A glutamate on an otherwise largely nonpolar stretch of helix is the most distinctive residue of this binding site. It belongs to a DUF465 domain-containing protein from Betaproteobacteria, and the binder is a nanobody, numbered sequentially along its chain. All structures and binding outcomes here are computed estimates, and none has been measured.

Target sequence: MSNKSHLFPEYRELINELKASDSDFLEIFKQHDELDQQIRNMEHGTERGAHIEIENMKKEKLLLKDALYASLRKASAN

Starting nanobody: DVQLVESGGGLVQPGGSLRLSCAASESIGPKYRMAWYRQGPGEQRELVAVILGKTIPVYADSVKGRFTISRDNAKNMVYLLMSNLRPEDTAVYYCNRRYYGPWGQGTQVTVSS

This is the structural model for those sequences.
């Protein structure tokens, strides 16, 4: 399955493993991916979005990214 | 549209605890993410915690380990349990279903010795 996003490319294999084995990781990953796509659509004029809405979406996306990274670091350290 | 009403704020000493409540006027649906934001004096509104689906919390680093977000879909409630409060947590707290307004009145939390 090709990745539309290159989130943490150094962890690509571990991401695939966690998506299959950790349902919380999978749900956070899905929300991040959906939010990323919606932000891109709004910034490229495919969907309308107010500036403040996009800012809040970006803040939540960053929060989700940090949570994914924490999980990846924990899993990679054993 | 669903109305969200925050409550449970108050004055508390550093190290204290409060539980904030967010009451929805009608069913939110178990799949919608819900969030808590806060806004301190002269500051921008900042994201504090998100609950995804029924049970998956995500927290800002500044509150991780001290705050717990939860929801009770049967009661149309979202909660924020705040422990080990610090003066920096002083803000008006808002719950949110969307990424933007309209924002309610919020509930004031003041942490002061």
């Amino acid at each position: 399955m090709s990745n539309k996003s290159h989130l943490f490319p150094e962890y690509r294999e571990l991401i695939n493993e966690l998506k299959a084995s950790d349902s919380d990781f999978l749900e956070i990953f899905k929300q991040h991916d959906e939010l990323d796509q919606q932000i891109r659509n709004m910034e490229h004029g495919t969907e309308r979005g107010a500036h403040i809405e996009i800012e809040n979406m970006k803040k939540e996306k960053l929060l989700l990214k940090d949570a994914l990274y924490a999980s990846l670091r924990k899993a990679s350290a054993n | 549209d669903v109305q969200l009403v925050e409550s449970g704020g108050g004055l508390v000493q550093p190290g204290g605890s409060l539980r904030l409540s967010c009451a929805a006027s009608e069913s939110i649906g178990p799949k919608y993410r819900m969030a808590w934001y806060r806004q301190g004096p002269g500051e921008q509104r900042e994201l504090v915690a998100v609950i995804l689906g029924k049970t998956i919390p995500v927290y800002a680093d500044s509150v991780k380990g001290r705050f717990t977000i939860s929801r009770d879909n049967a009661k149309n409630m979202v909660y924020l349990l705040m422990s080990n409060l610090r003066p920096e947590d002083t803000a008006v707290y808002y719950c949110n279903r969307r990424y933007y307004g309209p924002w309610g009145q919020g509930t004031q939390v003041t942490v002061s010795s």

That glutamate, the target's Glu60, forms a salt bridge with the binder's Arg33 in CDR1, while the binder's Leu47, Val50 and Tyr99 pack against it. In CDR2, Leu52, Ile56 and Val58 gather around the target's Ile28. In CDR3, Tyr99 and Tyr100 reach the target's Met57 and Glu53, respectively. Each variant is built on the current lead, initially this starting design, and compared with it. All mutations are in the binder.

## Variant 1: positions 52 and 56

If the current lead acquires L52H and I56R, which way does predicted binding move? Sharply downward, and the model cannot place the variant reliably. Leu52 normally lies against the target's Ile28 and Gln31, and Ile56 against Asp24, Glu27 and Ile28. Arginine might seem suited to those acids, but both replacements probably make poor neighbours for nonpolar Ile28.

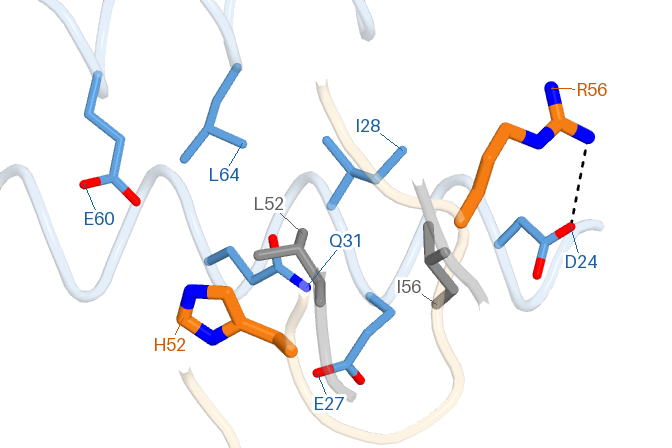
L52H and I56R near the target's Asp24, Glu27, Ile28 and Gln31, with old side chains gray, new ones orange and target residues blue. The close-ups each come from a single predicted structure, whose polar contacts are dashed; a bond that most other predictions lack is treated as absent in the text.

## Variant 2: positions 58 and 59

What verdict would you give V58A with Y59I? Unfavourable; predicted binding falls. Val58 touches the target's Ile28, Leu63 and Leu64, whereas the shorter alanine reaches only Leu63. Position 59 grazes Leu63 either way. Other contacts shift too, but thinner hydrophobic packing is a plausible cause.

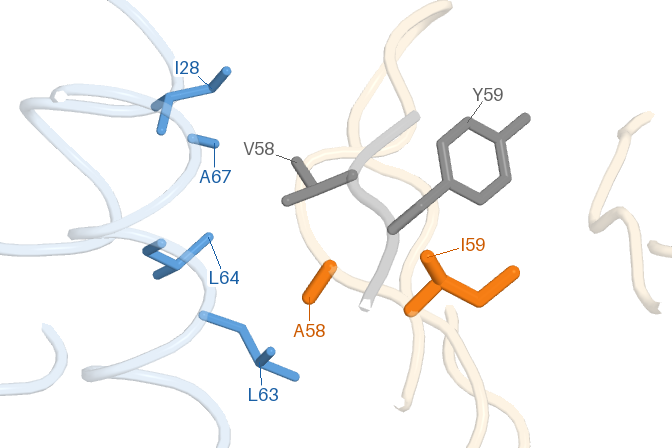
V58A and Y59I beside the target's Ile28, Leu63 and Leu64.

## Variant 3: positions 50 and 52

Do V50K and L52K raise predicted binding? No, they lower it greatly, leaving no dependable pose. Val50 sits against the target's Glu60 in the current lead, and Leu52 against Ile28 and Gln31. Lysines here may be too enclosed to shed their water without a heavy cost.

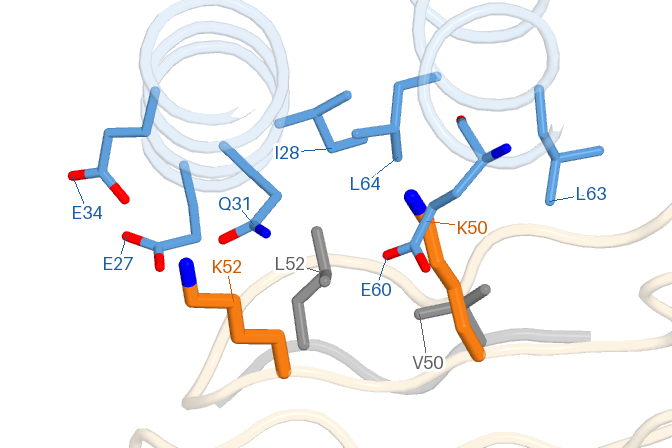
V50K and L52K laid onto the earlier design's pose, near the target's Ile28, Gln31 and Glu60.

## Variant 4: positions 59 and 99

Suppose the current lead gains Y59V and Y99H: where does binding go? Probably nowhere; the prediction is about level. His99 keeps tyrosine's packing on the target's Leu35 and Met57 and its backbone hydrogen bond to Asn56. It trades a hydrogen bond to Gln31 for one to Glu60, perhaps an even exchange. Val59 stays peripheral, and the current lead stands.

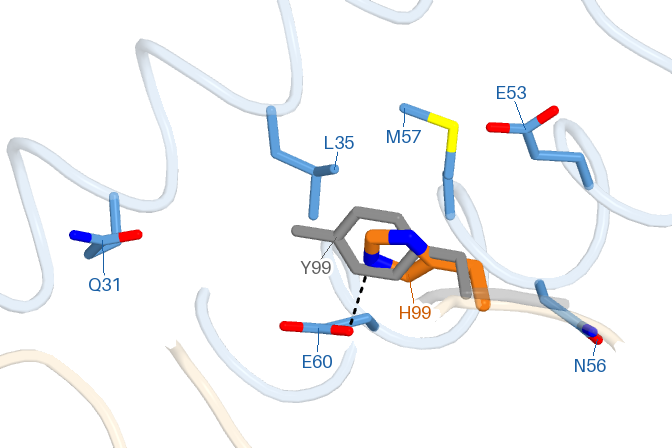
Y99H among the target's Gln31, Leu35, Met57 and Glu60.

## Variant 5: positions 59 and 99

How would you judge Y59S with Y99L? Very unfavourable for predicted binding, with no trustworthy placement. Tyr59 only brushes the target, so suspicion falls on Leu99. It lacks a polar group for the target's Gln31 or Glu60, which both tyrosine and histidine supply.

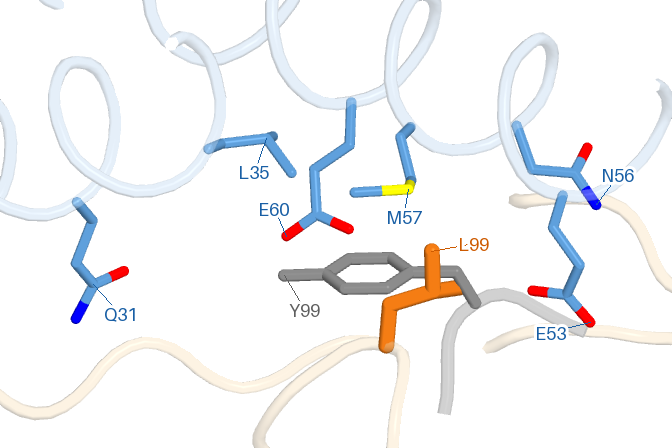
Y99L near the target's Gln31, Leu35, Met57 and Glu60.

## Variant 6: positions 52 and 56

Do L52I and I56T strengthen predicted binding? They do not; they weaken it. The binder's Ile52 keeps the target's Gln31 but loses Ile28, and the smaller Thr56 makes no lasting contact. The binder's Thr55 moves onto Ile28, apparently without making up the loss.

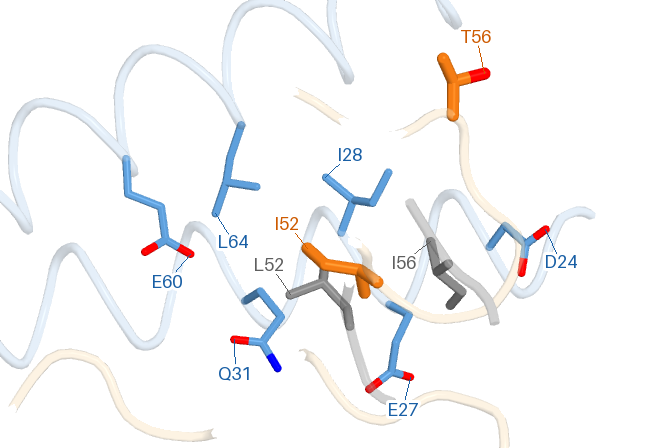
L52I and I56T facing the target's Asp24, Glu27, Ile28 and Gln31.

## Variant 7: positions 56 and 100

With I56R and Y100E, which direction would predicted binding take? Steeply down, and no convincing complex emerges. Arginine again displaces a nonpolar partner of the target's Ile28. Glutamate replaces a ring resting on the target's Glu53, which could bring like charges together. Either might be responsible.

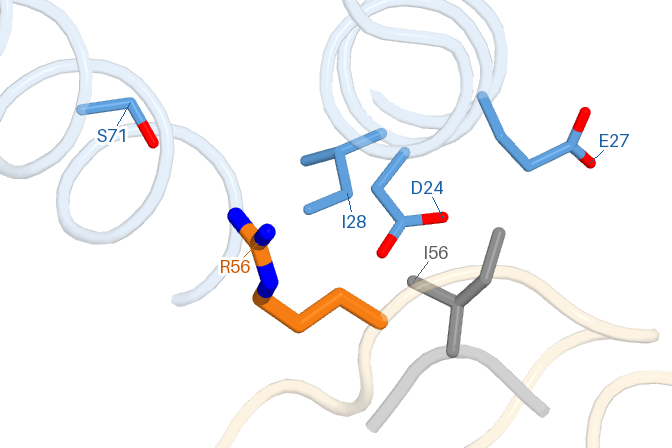
I56R laid onto the earlier design's pose, near the target's Asp24, Glu27 and Ile28.

## Variant 8: positions 50 and 100

What is your verdict on V50K with Y100V? Strongly unfavourable in the prediction, and the pose is uncertain. Lysine may crowd the spot where Val50 meets the target's Glu60, already paired with the binder's Arg33. Valine also shrinks the side chain facing Glu53, and this variant cannot separate the effects.

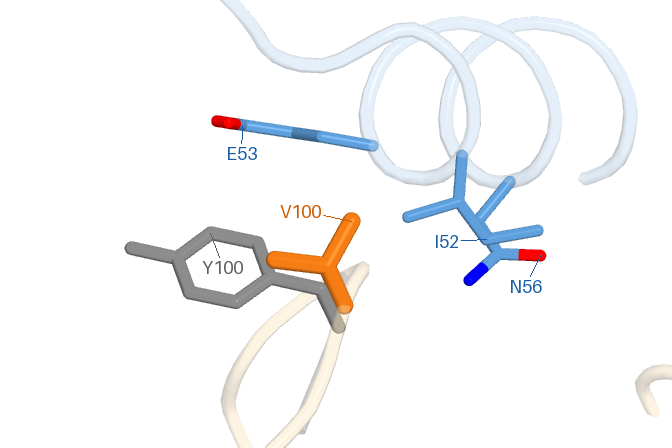
Y100V laid onto the earlier design's pose, by the target's Ile52, Glu53 and Asn56.

## Variant 9: positions 53 and 100

Do G53S and Y100V improve predicted binding? They do. Where glycine had no steady contact, the binder's Ser53 hydrogen-bonds to the target's Glu27. Val100 keeps the packing on the target's Glu53, though Tyr99 loses its bond to Gln31. Valine is tolerated here, which points to V50K as the trouble in variant 8. Both mutations enter the current lead.

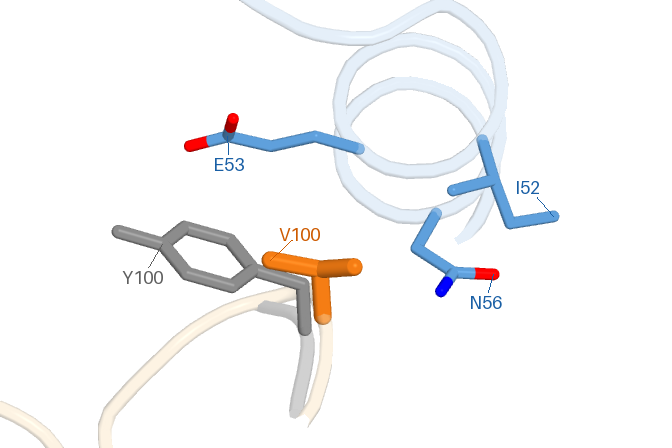
Y100V beside the target's Ile52, Glu53 and Asn56.

## Variant 10: positions 54, 56, 99 and 100

If K54R, I56K, Y99V and V100I arrive together, where does predicted binding head? Far lower, without a credible pose. Lys54 only skims the target's Glu27, and V100I is a modest change. Likelier causes are a charge beside the target's Ile28 and a Val99 too short to span Leu35, Met57 and Glu60.

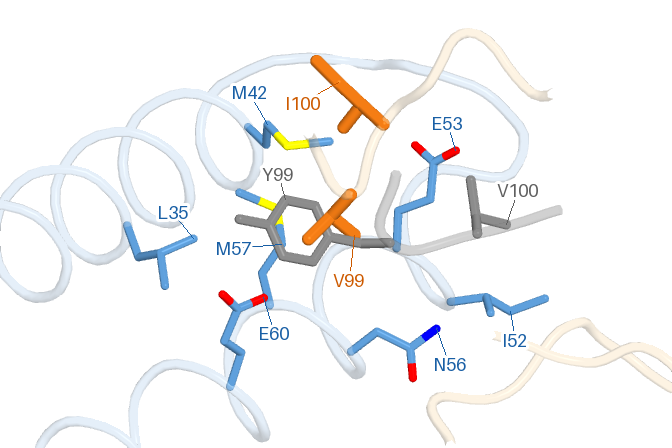
Y99V and V100I near the target's Leu35, Glu53, Met57 and Glu60.

## Variant 11: positions 52 and 99

How would you rate L52I with Y99R? Unfavourable; computed binding drops. Arg99 keeps the target's Leu35 and Met57 and forms a salt bridge with Glu60, but loses the backbone bond to Asn56. The binder's Ile52 retains leucine's partners, while Val50 leaves Glu60 and Ser53 releases Glu27. These losses may outweigh the new bridge.

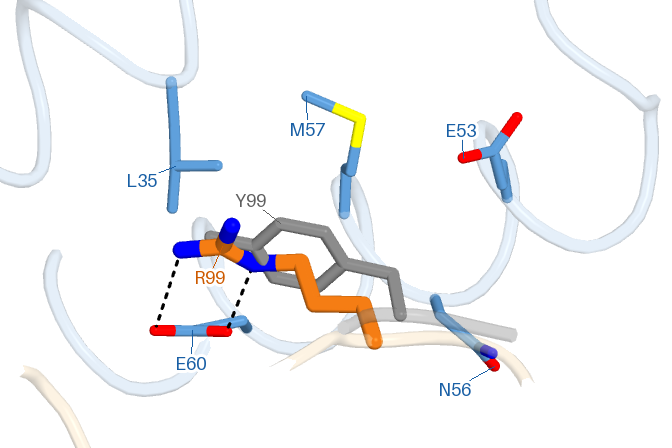
Y99R among the target's Leu35, Asn56, Met57 and Glu60.

## Variant 12: positions 50 and 52

Do V50R and L52N lift predicted binding? No, it plunges, and the model settles on no reliable arrangement. Like lysine, arginine may be too long for the space Val50 fills beside the target's Glu60. Asparagine meanwhile strips nonpolar cover from the target's Ile28.

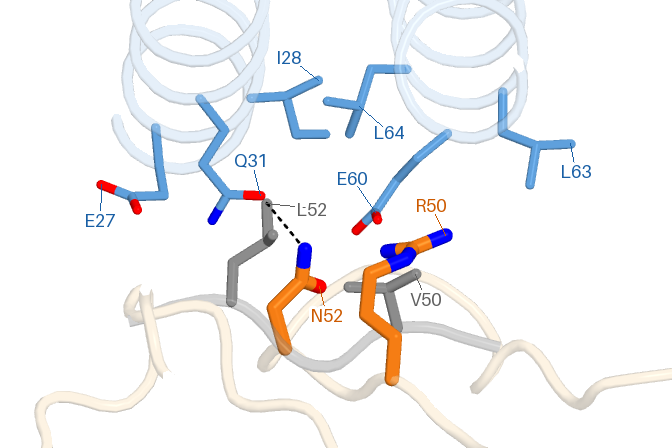
V50R and L52N near the target's Ile28, Gln31 and Glu60.

## Variant 13: positions 33, 52, 53 and 99

Given R33I, L52F, S53G and Y99F, which way would predicted binding shift? Far downward, with no secure placement. The mutations remove the groups that bond to the target's Glu60 and Glu27, put a bulky ring by Ile28, and delete the hydroxyl of the binder's Tyr99. No single cause can be picked out.

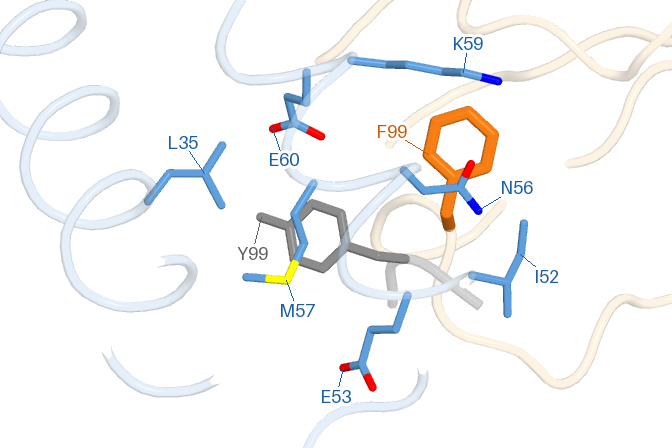
Y99F laid onto the earlier design's pose, near the target's Leu35, Met57 and Glu60.

## Variant 14: positions 59 and 99

What verdict do Y59N and Y99H earn? Unfavourable; predicted binding declines. His99 again hydrogen-bonds to the target's Glu60, but now packs on Asn56 and Met57 and misses Leu35. That gap may explain the contrast with variant 4, although the current lead and the substitution at peripheral position 59 also differ.

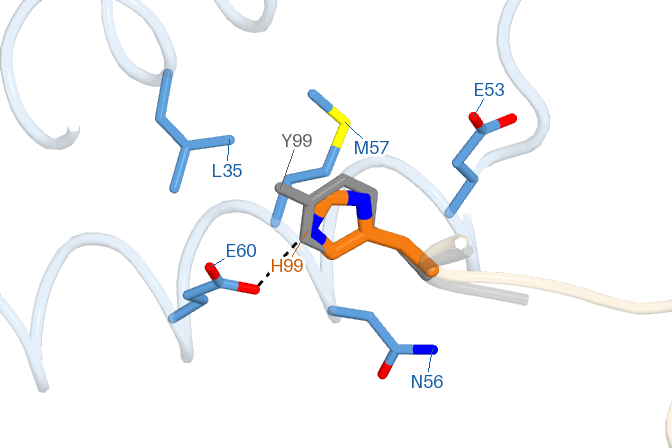
Y99H near the target's Leu35, Asn56, Met57 and Glu60.

## Variant 15: positions 52 and 59

Do L52H and Y59I increase predicted binding? No, they cut it severely, and the pose is unresolved. Y59I still allowed a pose in variant 2, so histidine is the likelier problem. Its flat, polar ring probably fits the target's Ile28 less well than leucine does.

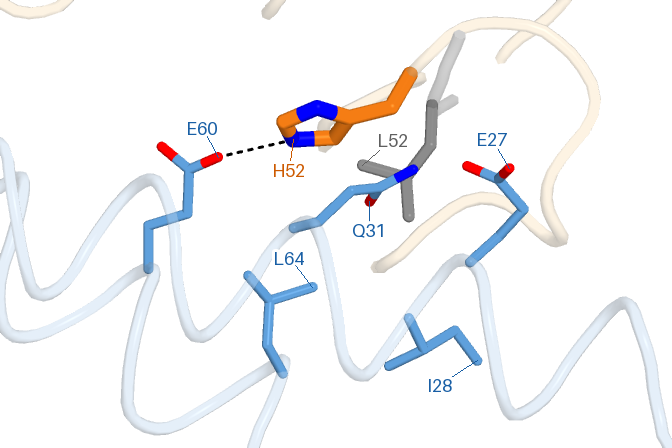
L52H beside the target's Glu27, Ile28 and Gln31.

## Variant 16: positions 32 and 99

Were the current lead to take Y32P and Y99R, how would predicted binding move? Upward. Arg99 keeps tyrosine's packing on the target's Leu35, Met57 and Glu60, adding a salt bridge to Glu60 and a hydrogen bond to Gln38. The binder's framework gains contacts with the target's Ile52 and Asn56, though some packing on Leu63 and Leu64 goes.

Position 32 has no steady contact before or after, so proline may act through loop shape. Since Y99R fared worse alongside L52I, its value seems to depend on context. Both mutations join the current lead.

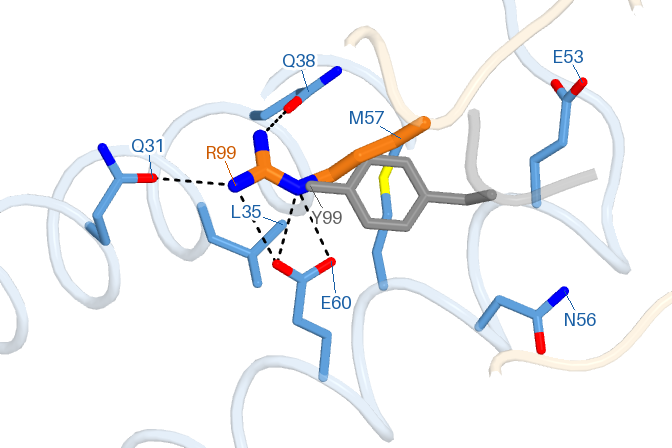
Y99R among the target's Leu35, Gln38, Met57 and Glu60.

## Variant 17: positions 55, 57, 58 and 100

What do you make of T55S, P57G, V58L and V100L? Favourable; predicted binding rises. Ser55 hydrogen-bonds to the target's Asp24, which threonine only brushed. Leu58 extends from the target's Leu63 to Leu64, and Leu100 from Glu53 to Met42 and Met57. The binder's Gly57, like the proline before it, makes no steady contact.

The longer leucines plausibly fill hydrophobic space, outweighing lost contacts from the binder's Ile56 to Glu27 and Gly101 to Glu53. The credit cannot be divided, and all four mutations are kept.

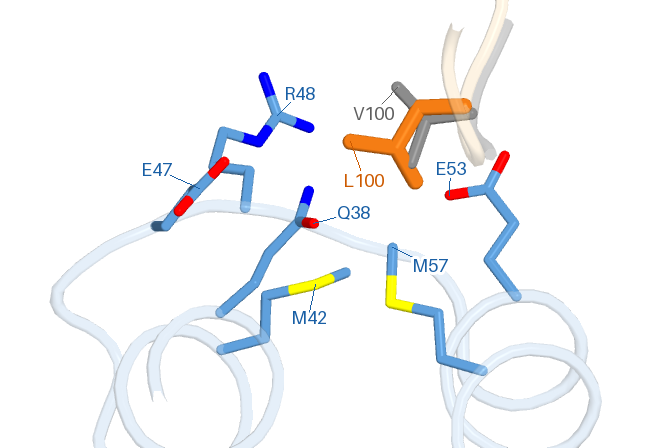
V100L near the target's Met42, Glu53 and Met57.

## What this target wants

Variant 17 is the best design overall, with a confidently modelled interface and predicted binding far above the start. It carries Y32P, G53S, T55S, P57G, V58L, Y99R and Y100L.

Final nanobody: DVQLVESGGGLVQPGGSLRLSCAASESIGPKPRMAWYRQGPGEQRELVAVILSKSIGLYADSVKGRFTISRDNAKNMVYLLMSNLRPEDTAVYYCNRRRLGPWGQGTQVTVSS

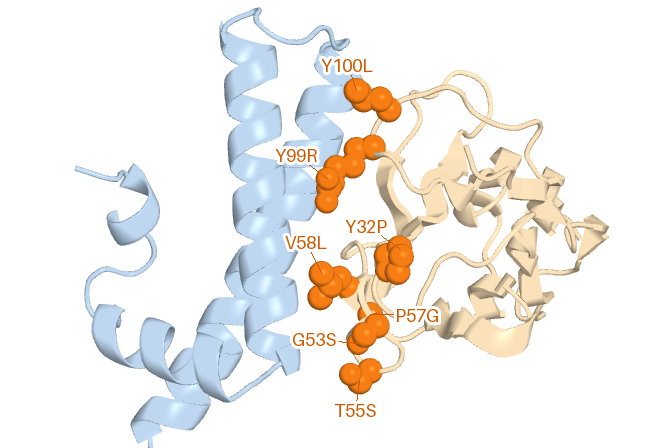
The final complex, with the target pale blue, the binder pale orange and side chains that differ from the start as orange spheres.

The predictions favor meeting the target's Glu60 with the binder's Arg33 and Arg99, while compact Val50 and Leu47 pack alongside. Position 99 seems to need both length, to lie across the target's Leu35 and Met57, and a polar tip. In the final model, that tip also reaches Gln31 and Gln38.

Around this centre, they favor aliphatic side chains: the binder's Leu52 and Ile56 on the target's Ile28, Leu58 on Leu63 and Leu64, and Leu100 on Met42 and Met57. At the edges, the binder's Ser55 bonds to the target's Asp24, and its framework backbone to Asn56. The bond from Ser53 to Glu27 is absent from the final interface, so it appears dispensable.

The predictions argue against lysine or arginine at binder positions 50 and 56 despite the nearby acids, against replacing Leu52, against shrinking 56 or 58, and against a purely nonpolar residue at 99. Every variant combined mutations, so these preferences remain inferences from recurring patterns.